# Mutations in an antibody Fv modelled against a BrnT family toxin

The site on this BrnT family toxin from Pseudomonadota posed a mixed chemical problem. Acidic side chains and exposed backbone groups, which need polar partners to replace water, lay beside nonpolar side chains that suit close packing.

Target sequence: MDIEYDPAKDLANLAKHGLSLARAAELDVRAYIADDRFSEPRFRLYGYIDGEACCVAGTMRGETIRVISLRRAHAKEMRRYV

Starting Fv: VH: DVQLQESGPGLVKPSQSLSLTCSVTGYSITSSSSLNWIRQFPGNKLEWMGYINYSGFTRYNPSLKNRVSITRDTSKNQFFLKLNSVTAEDTARYYCTRPGEGGSYWGQGTLVTVSA VL: DIVMTQSQKFMSTSVGDRVSITCKASQNFGPLLAWYQQKPGQSPKLLIYSATKRATGVPDRFTGSGSGTDFTLTINNMKSEDLADYFCQQTTPSSQTFGAGTKLELK

The predicted pose of the binder on its target:
Amino acid sequence: MDIEYDPAKDLANLAKHGLSLARAAELDVRAYIADDRFSEPRFRLYGYIDGEACCVAGTMRGETIRVISLRRAHAKEMRRYV
Amino acid sequence: DVQLQESGPGLVKPSQSLSLTCSVTGYSITSSSSLNWIRQFPGNKLEWMGYINYSGFTRYNPSLKNRVSITRDTSKNQFFLKLNSVTAEDTARYYCTRPGEGGSYWGQGTLVTVSA
Amino acid sequence: DIVMTQSQKFMSTSVGDRVSITCKASQNFGPLLAWYQQKPGQSPKLLIYSATKRATGVPDRFTGSGSGTDFTLTINNMKSEDLADYFCQQTTPSSQTFGAGTKLELK
Repeated sequence: MDIEYDPAKDLANLAKHGLSLARAAELDVRAYIADDRFSEPRFRLYGYIDGEACCVAGTMRGETIRVISLRRAHAKEMRRYV
Repeated sequence: DVQLQESGPGLVKPSQSLSLTCSVTGYSITSSSSLNWIRQFPGNKLEWMGYINYSGFTRYNPSLKNRVSITRDTSKNQFFLKLNSVTAEDTARYYCTRPGEGGSYWGQGTLVTVSA
Repeated sequence: DIVMTQSQKFMSTSVGDRVSITCKASQNFGPLLAWYQQKPGQSPKLLIYSATKRATGVPDRFTGSGSGTDFTLTINNMKSEDLADYFCQQTTPSSQTFGAGTKLELK
């Protein structure tokens, strides 16, 4: 599964969360959560990047995941979803 | 018109390294997609070996126990597979593949036989 | 360590039948699953991505369904050219594991 992202959103994510969206490719995925609050279907992937709990928000673009955000996940989220 | 073509030696001796090339035409390998190496054993079982993405990040199948590396040469628009310490169990048809618009692109595959 | 299980190694069928091939994932990654068809002497061909979406040029008699851990490839009105091996694949960034395949044969 390949990933893609908007370079402008990448800069914003780096400024806000200290993580480049490119690092979503490194996620060791443990859980998938659908997010149907948007007109375009979205989802969150929970897992680990270098042992740190992280959450990738994305949507599908063909066979590619379009990454919207990448942040560290709270322990509560990991207990609930992982 | 995206095309992928695998090439390399068809016969490799046990304990040596297997080295394959994927030559790409129809797009620049730095532009937007990853390339995967997938092999198919006798008996048709498929195994994903790993990928390299457009930024050069690699991920490998853990079952290959760090024997695998995937690299690229952006000036030649080529990807490479290296598999170390091969045994007869590594005899397979090796494919390079990538995602496409509404589909996927696969090379024809190249057969590699590991035999003394 | 995702395991993709295709419990049916062989399936016997007839032209015109409705055929369902199953795949079970050891973990729930939603619709991150693909189906491939492979005929003798050919490379695998993508049929279905994102669990339910047909790849370009795939006939509408092929449908993918399921979510969570249980997935099905259905062939409506089976044709002789549909005799092939069928593989499911988990398609997450960290797991691209294939099922062992299901071979579709004539009765």

All structures and binding effects here were computed and would need experimental confirmation. Numbering is sequential along each chain. Binder residues are marked VH or VL, and unmarked residues belong to the target.

In the starting model, VH contacted Asp2, Tyr5, Glu63 and the helical residues Ala25 and Glu26. VL covered Met1, the strand from Asp28 to Tyr32, and the region from Met60 to Ile65. Each candidate was built on and compared with the baseline, the best design up to that point. Its mutations were carried forward only if it became the new baseline.

## VH Y54K, G100P and S104D

The first candidate combined VH Y54K, G100P and S104D. VH Tyr54 in CDR-H2 had hydrogen-bonded to Tyr5, while VH Gly100 and VH Ser104 in CDR-H3 grazed Glu63. The calculation disfavored the combination and gave no reliable binding geometry. Losing the tyrosine, stiffening the loop or placing an acid near Glu63 could each have contributed.

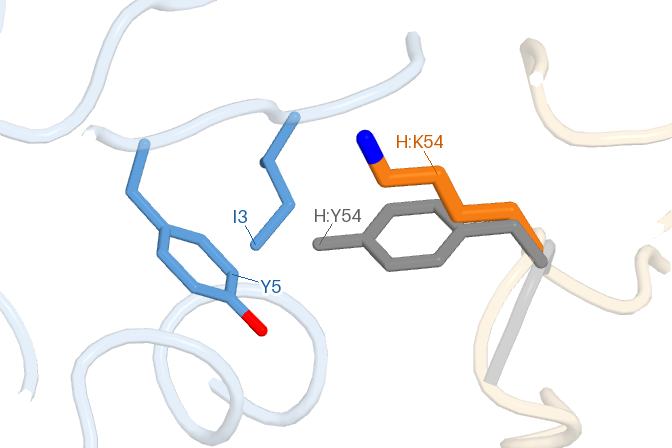
VH Y54K near Ile3 and Tyr5, overlaid on the earlier design's pose, with the old side chain gray, the new one orange and target residues blue. Here and below, any dashes link polar atoms that lie close in one sampled model; the text goes by what most predictions agree on, which may be fewer bonds.

## VL P93A

VL P93A replaced a CDR-L3 proline that rested against Met1 and Ile65. This candidate was expected to be a weaker binder, and its placement was uncertain. Alanine offers less nonpolar surface, which may have left this hydrophobic patch poorly covered.

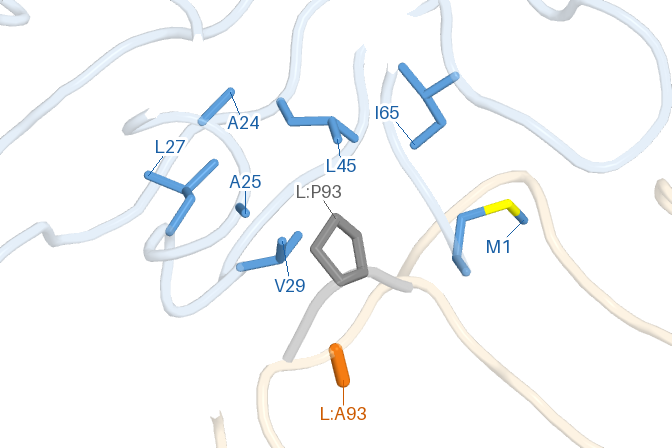
VL P93A overlaid on the earlier design's pose, near Met1, Val29, Leu45 and Ile65.

## VH S34E

VH S34E altered a CDR-H1 serine that shared a backbone hydrogen bond with Asp2. The calculation strongly disfavored it, and no dependable pose emerged. A longer, negatively charged side chain probably fitted badly beside the target's aspartate.

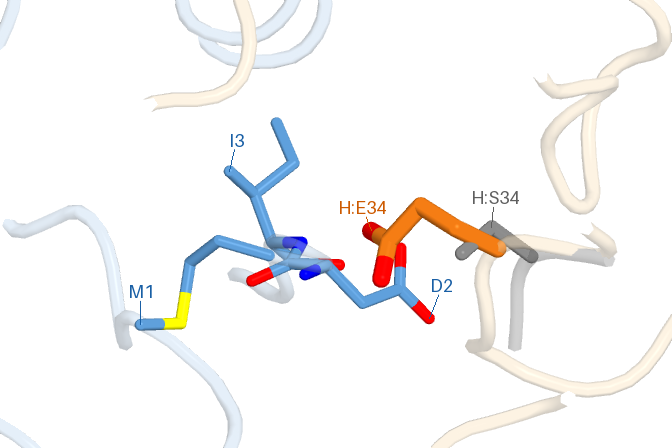
VH S34E overlaid on the earlier design's pose, beside Met1, Asp2 and Ile3.

## VH S33K

VH S33K changed the neighboring serine, which only brushed Asp2. The candidate was favored and became the baseline. The lysine lightly touched Asp2 and Thr64, VL Leu32 gained packing against Met1, and VH Pro99 lost its packing against Glu63. No salt bridge appeared, but a positive charge may have suited these acidic surroundings.

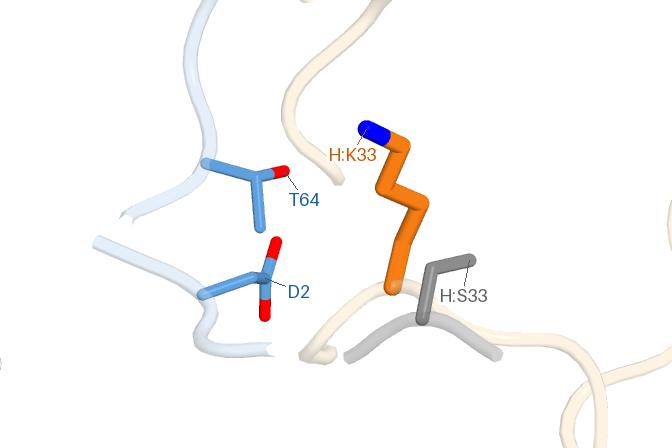
VH S33K with Asp2 and Thr64.

## VL T92L

VL T92L replaced a CDR-L3 threonine that lay against Val29. A stronger binder was predicted, and this became the baseline. The leucine reached Tyr32 and Leu45, suggesting that a longer nonpolar side chain covered the strands better. Elsewhere, VH Tyr51 hydrogen-bonded to the Met1 backbone, and VH Arg59 bonded to the Leu27 backbone and packed against Asp28. VL Leu32 lost its packing with Met1.

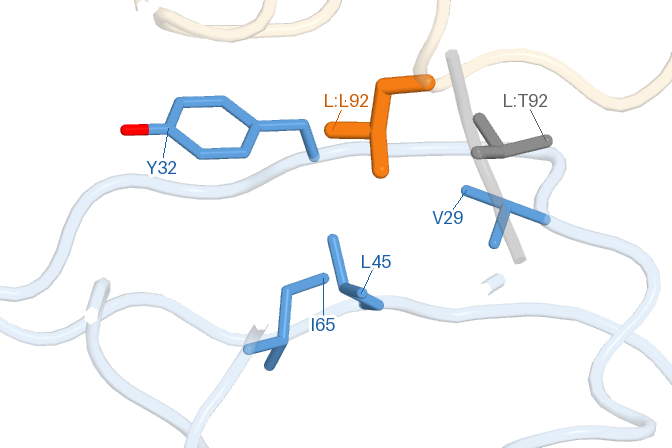
VL T92L among Val29, Tyr32, Leu45 and Ile65.

## VH S32G and G100H

VH S32G and G100H changed residues in marginal contact with Asp2 and Glu63, respectively. The pair was disfavored. The new glycine made no persistent contact, and the histidine still only grazed Glu63. VH Lys33 packed against Asp2 and hydrogen-bonded to Thr64, but VH Gly102 lost its backbone hydrogen bond to Glu63, possibly reflecting a shift in CDR-H3.

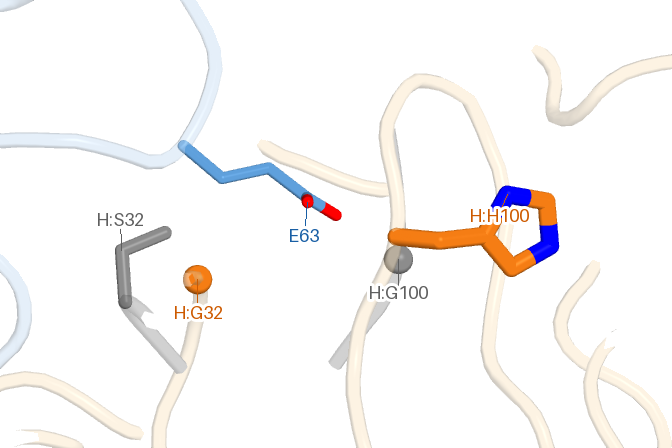
VH G100H and S32G, with Glu63 drawn.

## VH S34D and P99N

VH S34D was paired with VH P99N in CDR-H3. In this baseline, VH Ser34 bonded to Asp2 through both backbone and side chain, and VH Pro99 lay at the edge of Asp2 and Glu63. The candidate was expected to be a weaker binder. The asparagine hydrogen-bonded to Asp2, and the new aspartate bonded to the Met1 backbone but sat close to the like charge of Asp2. That repulsion, along with lost packing between VL Leu92 and Tyr32, may have outweighed several added hydrogen bonds.

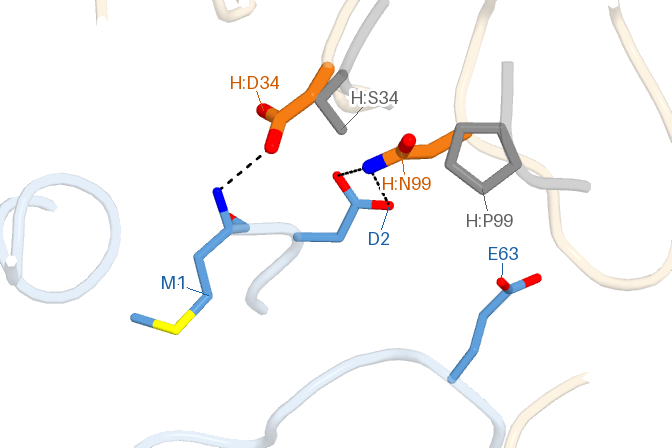
VH S34D and P99N with Met1, Asp2 and Glu63.

## VH S34D

VH S34D alone replaced the same serine bonded to Asp2. This candidate was strongly disfavored and could not be placed reliably. The aspartate was thus a liability by itself, and the matching result with glutamate suggested that Asp2 tolerated an acidic neighbor poorly.

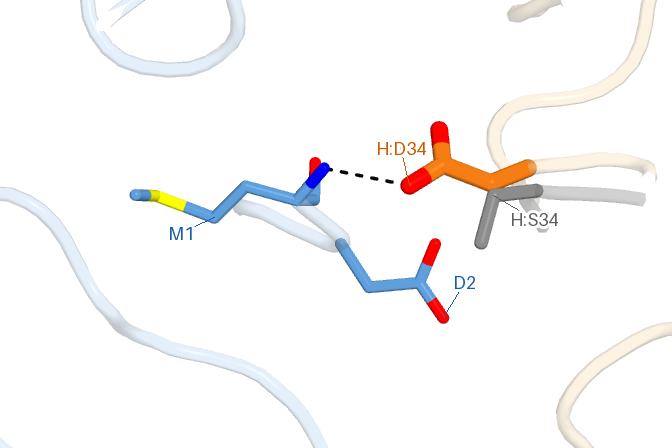
VH S34D beside Met1 and Asp2.

## VH G100H

VH G100H alone replaced the glycine that skimmed Glu63. The calculation predicted a much weaker binder. The contacts were essentially unchanged and did not explain the drop. Since every candidate replacing this glycine was disfavored, the loop may have needed its small size or backbone freedom.

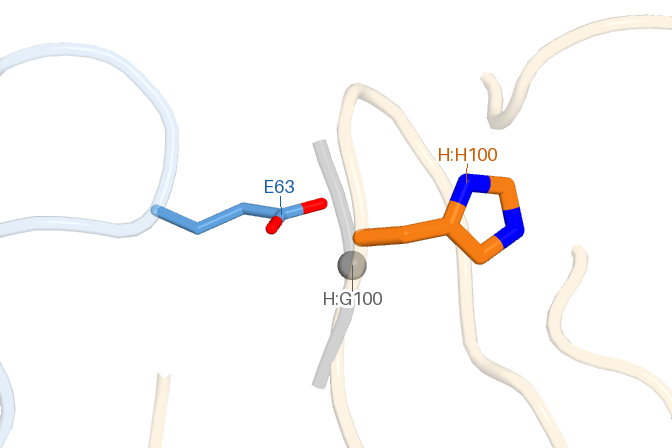
VH G100H near Glu63.

## VL L32M, K53S and P93L

This candidate combined VL L32M, K53S and P93L. VL Leu32 in CDR-L1 had packed against Met60 and Ile65, VL Lys53 in CDR-L2 had no lasting contact, and VL Pro93 by now only brushed Val29. The calculation favored the set, and all three mutations entered the baseline.

The methionine kept both contacts and added Tyr32 and Phe43, the new leucine lay against Val29 and Arg30, and the serine made no stable contact. VL Gln27 gained a hydrogen bond to the Arg30 backbone, and VL Leu92 reached Val29. VL Phe29 lost its packing with Val29 and Arg30, and VL Ser94 lost its bond to the Val29 backbone. Broader nonpolar coverage was a plausible cause of the gain, although no single mutation could be credited.

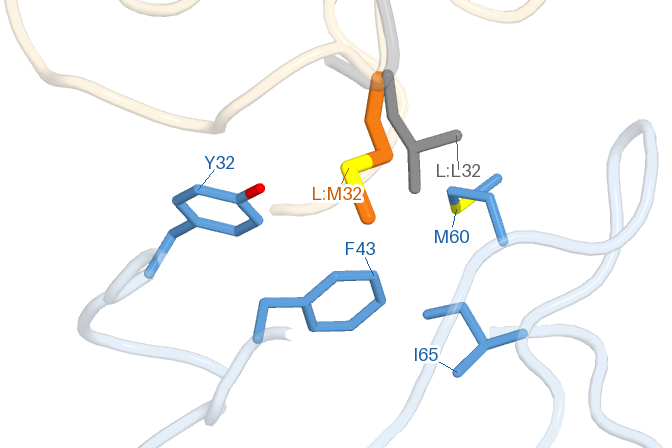
VL L32M among Tyr32, Phe43, Met60 and Ile65.

## VH K33G

VH K33G removed the lysine side chain, which in this baseline hydrogen-bonded to Thr64. The mutation was disfavored. Glycine kept only a faint contact with Asp2. Lysine had now outperformed both serine and glycine, probably through its reach and positive charge.

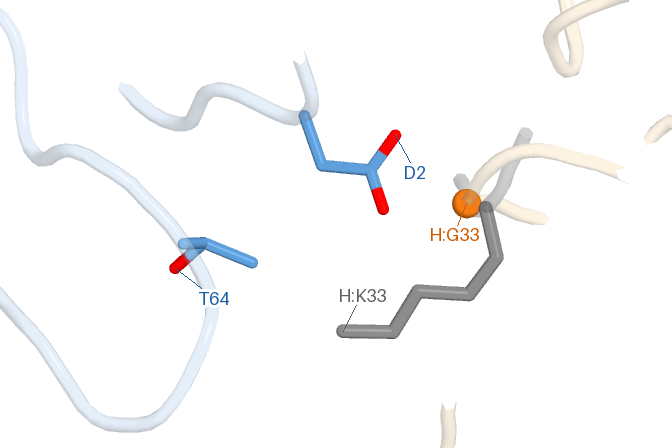
VH K33G with Asp2 and Thr64.

## VH P99N and VL F29V

VH P99N was combined with VL F29V in CDR-L1. The proline had grazed Asp2 and Glu63, and the phenylalanine had grazed Tyr32. The candidate was expected to be a stronger binder and became the baseline. The asparagine hydrogen-bonded to Asp2, while the valine remained peripheral to Tyr32. A neutral donor for the carboxylate, this time without an acid at VH 34, may have helped, but neither mutation was tested alone.

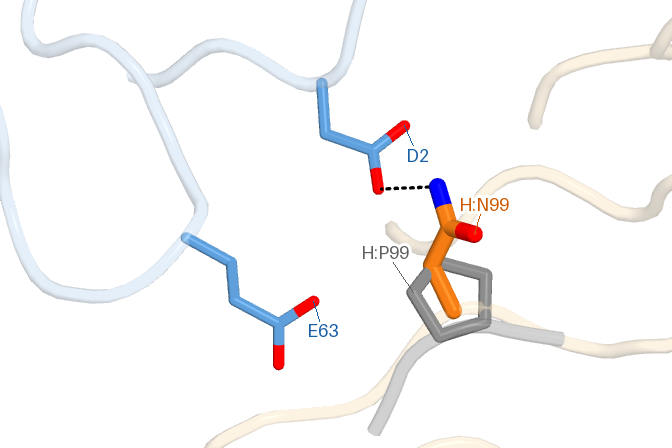
VH P99N with Asp2 and Glu63.

## VL Y49R, L93W and S94R

VL Y49R, L93W and S94R were introduced together. The framework residue VL Tyr49 had rested on Gly62 and Glu63, VL Leu93 had covered Val29 and Arg30, and VL Ser94 had hydrogen-bonded to Asp28. The calculation strongly disfavored this candidate.

VL Arg49 kept the tyrosine's packing and the tryptophan added Ala31, but VL Arg94 hardly reached Asp28. The salt bridge from VH Arg59 to Asp28 disappeared, as did the bond from VL Gln27 to the Arg30 backbone. The added bulk in CDR-L3 may have displaced these polar contacts, and neither new arginine formed a compensating salt bridge.

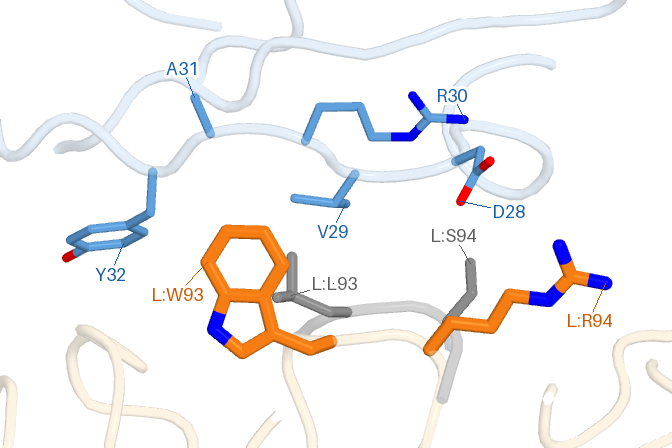
VL L93W and S94R along the strand from Asp28 to Tyr32.

## VH S34F and Y51I

VH S34F and Y51I replaced the serine bonded to Asp2 and a CDR-H2 tyrosine that packed against Met1 and bonded to its backbone. A much weaker binder was predicted. The phenylalanine lay against Met1 and Asp2 without hydrogen bonding, and the isoleucine had no consistent contact. Nonpolar packing apparently could not replace the lost bonds, though the two effects were not separated.

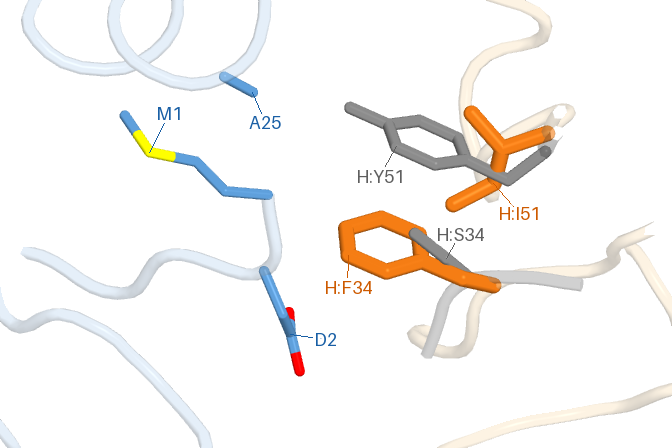
VH S34F and Y51I with Met1, Asp2 and Ala25.

## VH E101H

VH E101H replaced a CDR-H3 glutamate that only just touched Glu63. The calculation was essentially indifferent, and the baseline stayed. Histidine packed against Glu63, but neither that contact nor removal of the acid brought a clear benefit, perhaps because the position was peripheral.

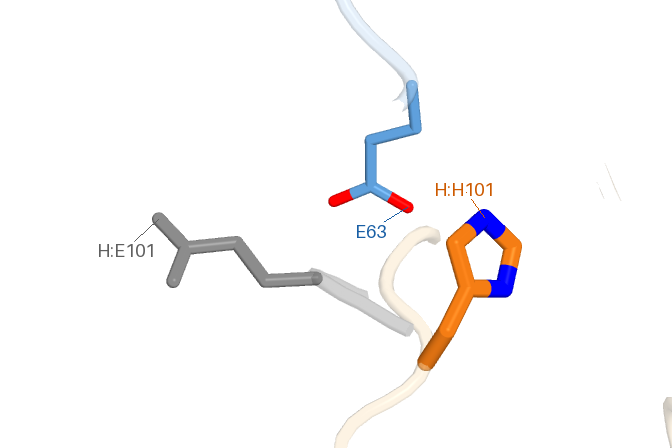
VH E101H near Glu63, with the old binder overlaid on the new pose.

## VL Y49H

VL Y49H changed the framework tyrosine lying on Gly62 and Glu63. Predicted binding was about the same, so the tyrosine was retained. Histidine packed only against Glu63, suggesting that a smaller ring was adequate there.

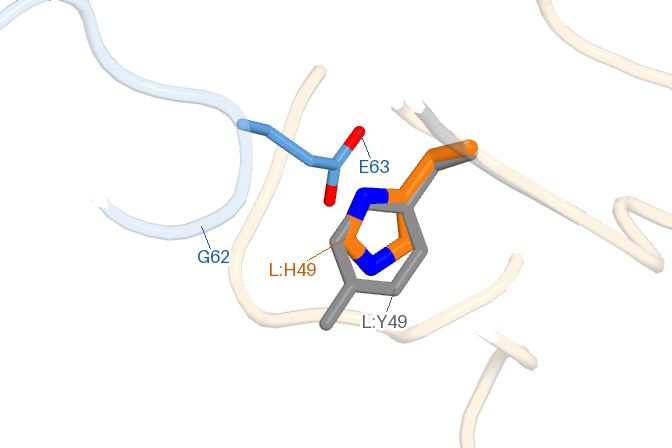
VL Y49H with Gly62 and Glu63.

## VH F57V

VH F57V replaced a CDR-H2 phenylalanine that lay against Glu26. The mutation was strongly disfavored. Valine scarcely reached Glu26, and VH Arg59 packed there instead, losing its packing and salt bridge with Asp28. VL Leu92 also lost its packing with Leu45. The ring may therefore have both covered the helix and helped position the arginine.

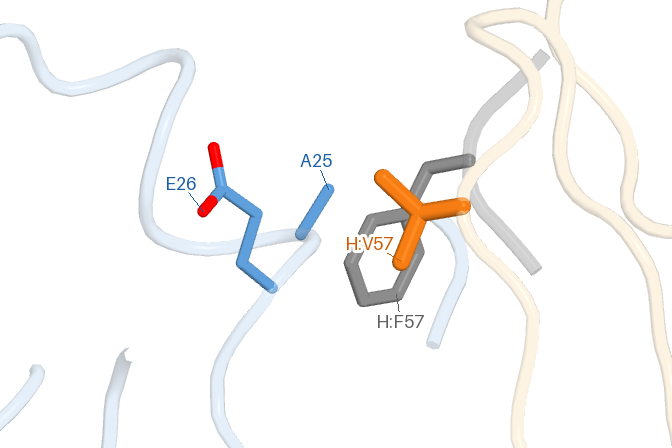
VH F57V beside Ala25 and Glu26.

## VH G103K

VH G103K added a side chain to a CDR-H3 glycine in slight contact with Glu63. The candidate was neither favored nor disfavored, and the baseline stood. The lysine also only grazed Glu63 and formed no salt bridge, so proximity to an acid was apparently not enough.

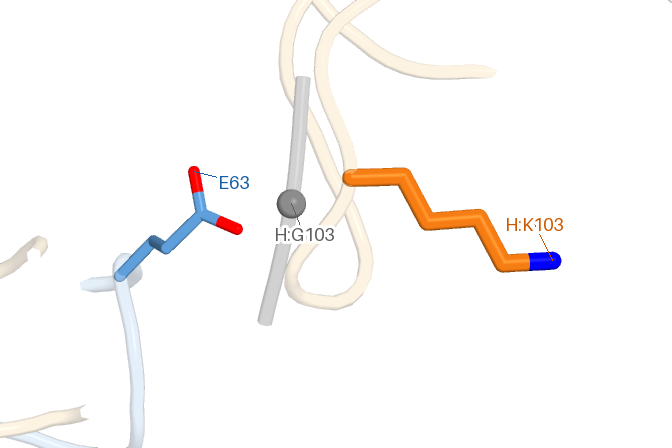
VH G103K near Glu63.

## The best design

The best design carried VH S33K and P99N with VL F29V, L32M, K53S, T92L and P93L. It was expected to be a much stronger binder than the starting Fv, and its interface was modelled with confidence.

Final Fv: VH: DVQLQESGPGLVKPSQSLSLTCSVTGYSITSSKSLNWIRQFPGNKLEWMGYINYSGFTRYNPSLKNRVSITRDTSKNQFFLKLNSVTAEDTARYYCTRNGEGGSYWGQGTLVTVSA VL: DIVMTQSQKFMSTSVGDRVSITCKASQNVGPMLAWYQQKPGQSPKLLIYSATSRATGVPDRFTGSGSGTDFTLTINNMKSEDLADYFCQQTLLSSQTFGAGTKLELK

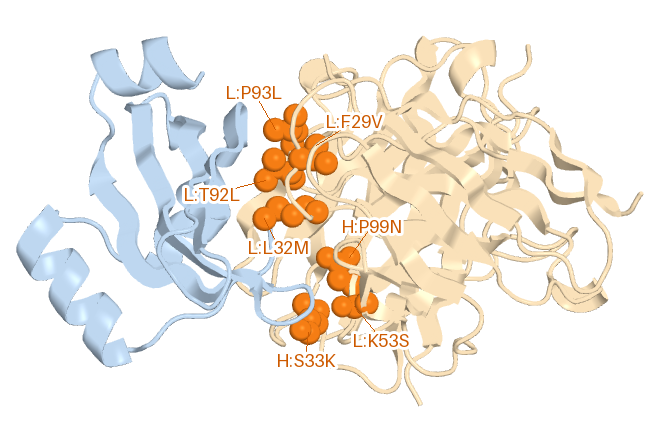
The final complex, with the target pale blue, the binder pale orange and side chains that differ from the start shown as orange spheres.

## What the predictions favored at this site

Around Met1 and Asp2, the predictions favored neutral hydrogen-bonding side chains: a small serine at VH 34, tyrosine at VH 51 and, in combination with another mutation, asparagine at VH 99. Lysine was preferred at VH 33, although it was not a main contact in the final model. At Glu26 and Asp28, the favored arrangement was an aromatic ring at VH 57, a salt-bridging arginine at VH 59 and a hydrogen-bonding serine at VL 94.

The surface formed by Val29, Tyr32, Phe43, Leu45, Met60 and Ile65 was best matched by medium-sized nonpolar side chains: leucine at VL 92 and 93 and methionine at VL 32. The Gly62–Glu63 loop was held by a ring at VL 49 and by hydrogen bonds from VL Ser50 and the VH Gly102 backbone. Added contact or charge at VH 101 and 103 brought no predicted gain.

The calculations argued against acids at VH 34, replacing VH Gly100, and shrinking VH Phe57 or the side chain at VL 93. Combinations that exchanged hydrogen bonds for bulk near Asp2 or Asp28 were also disfavored.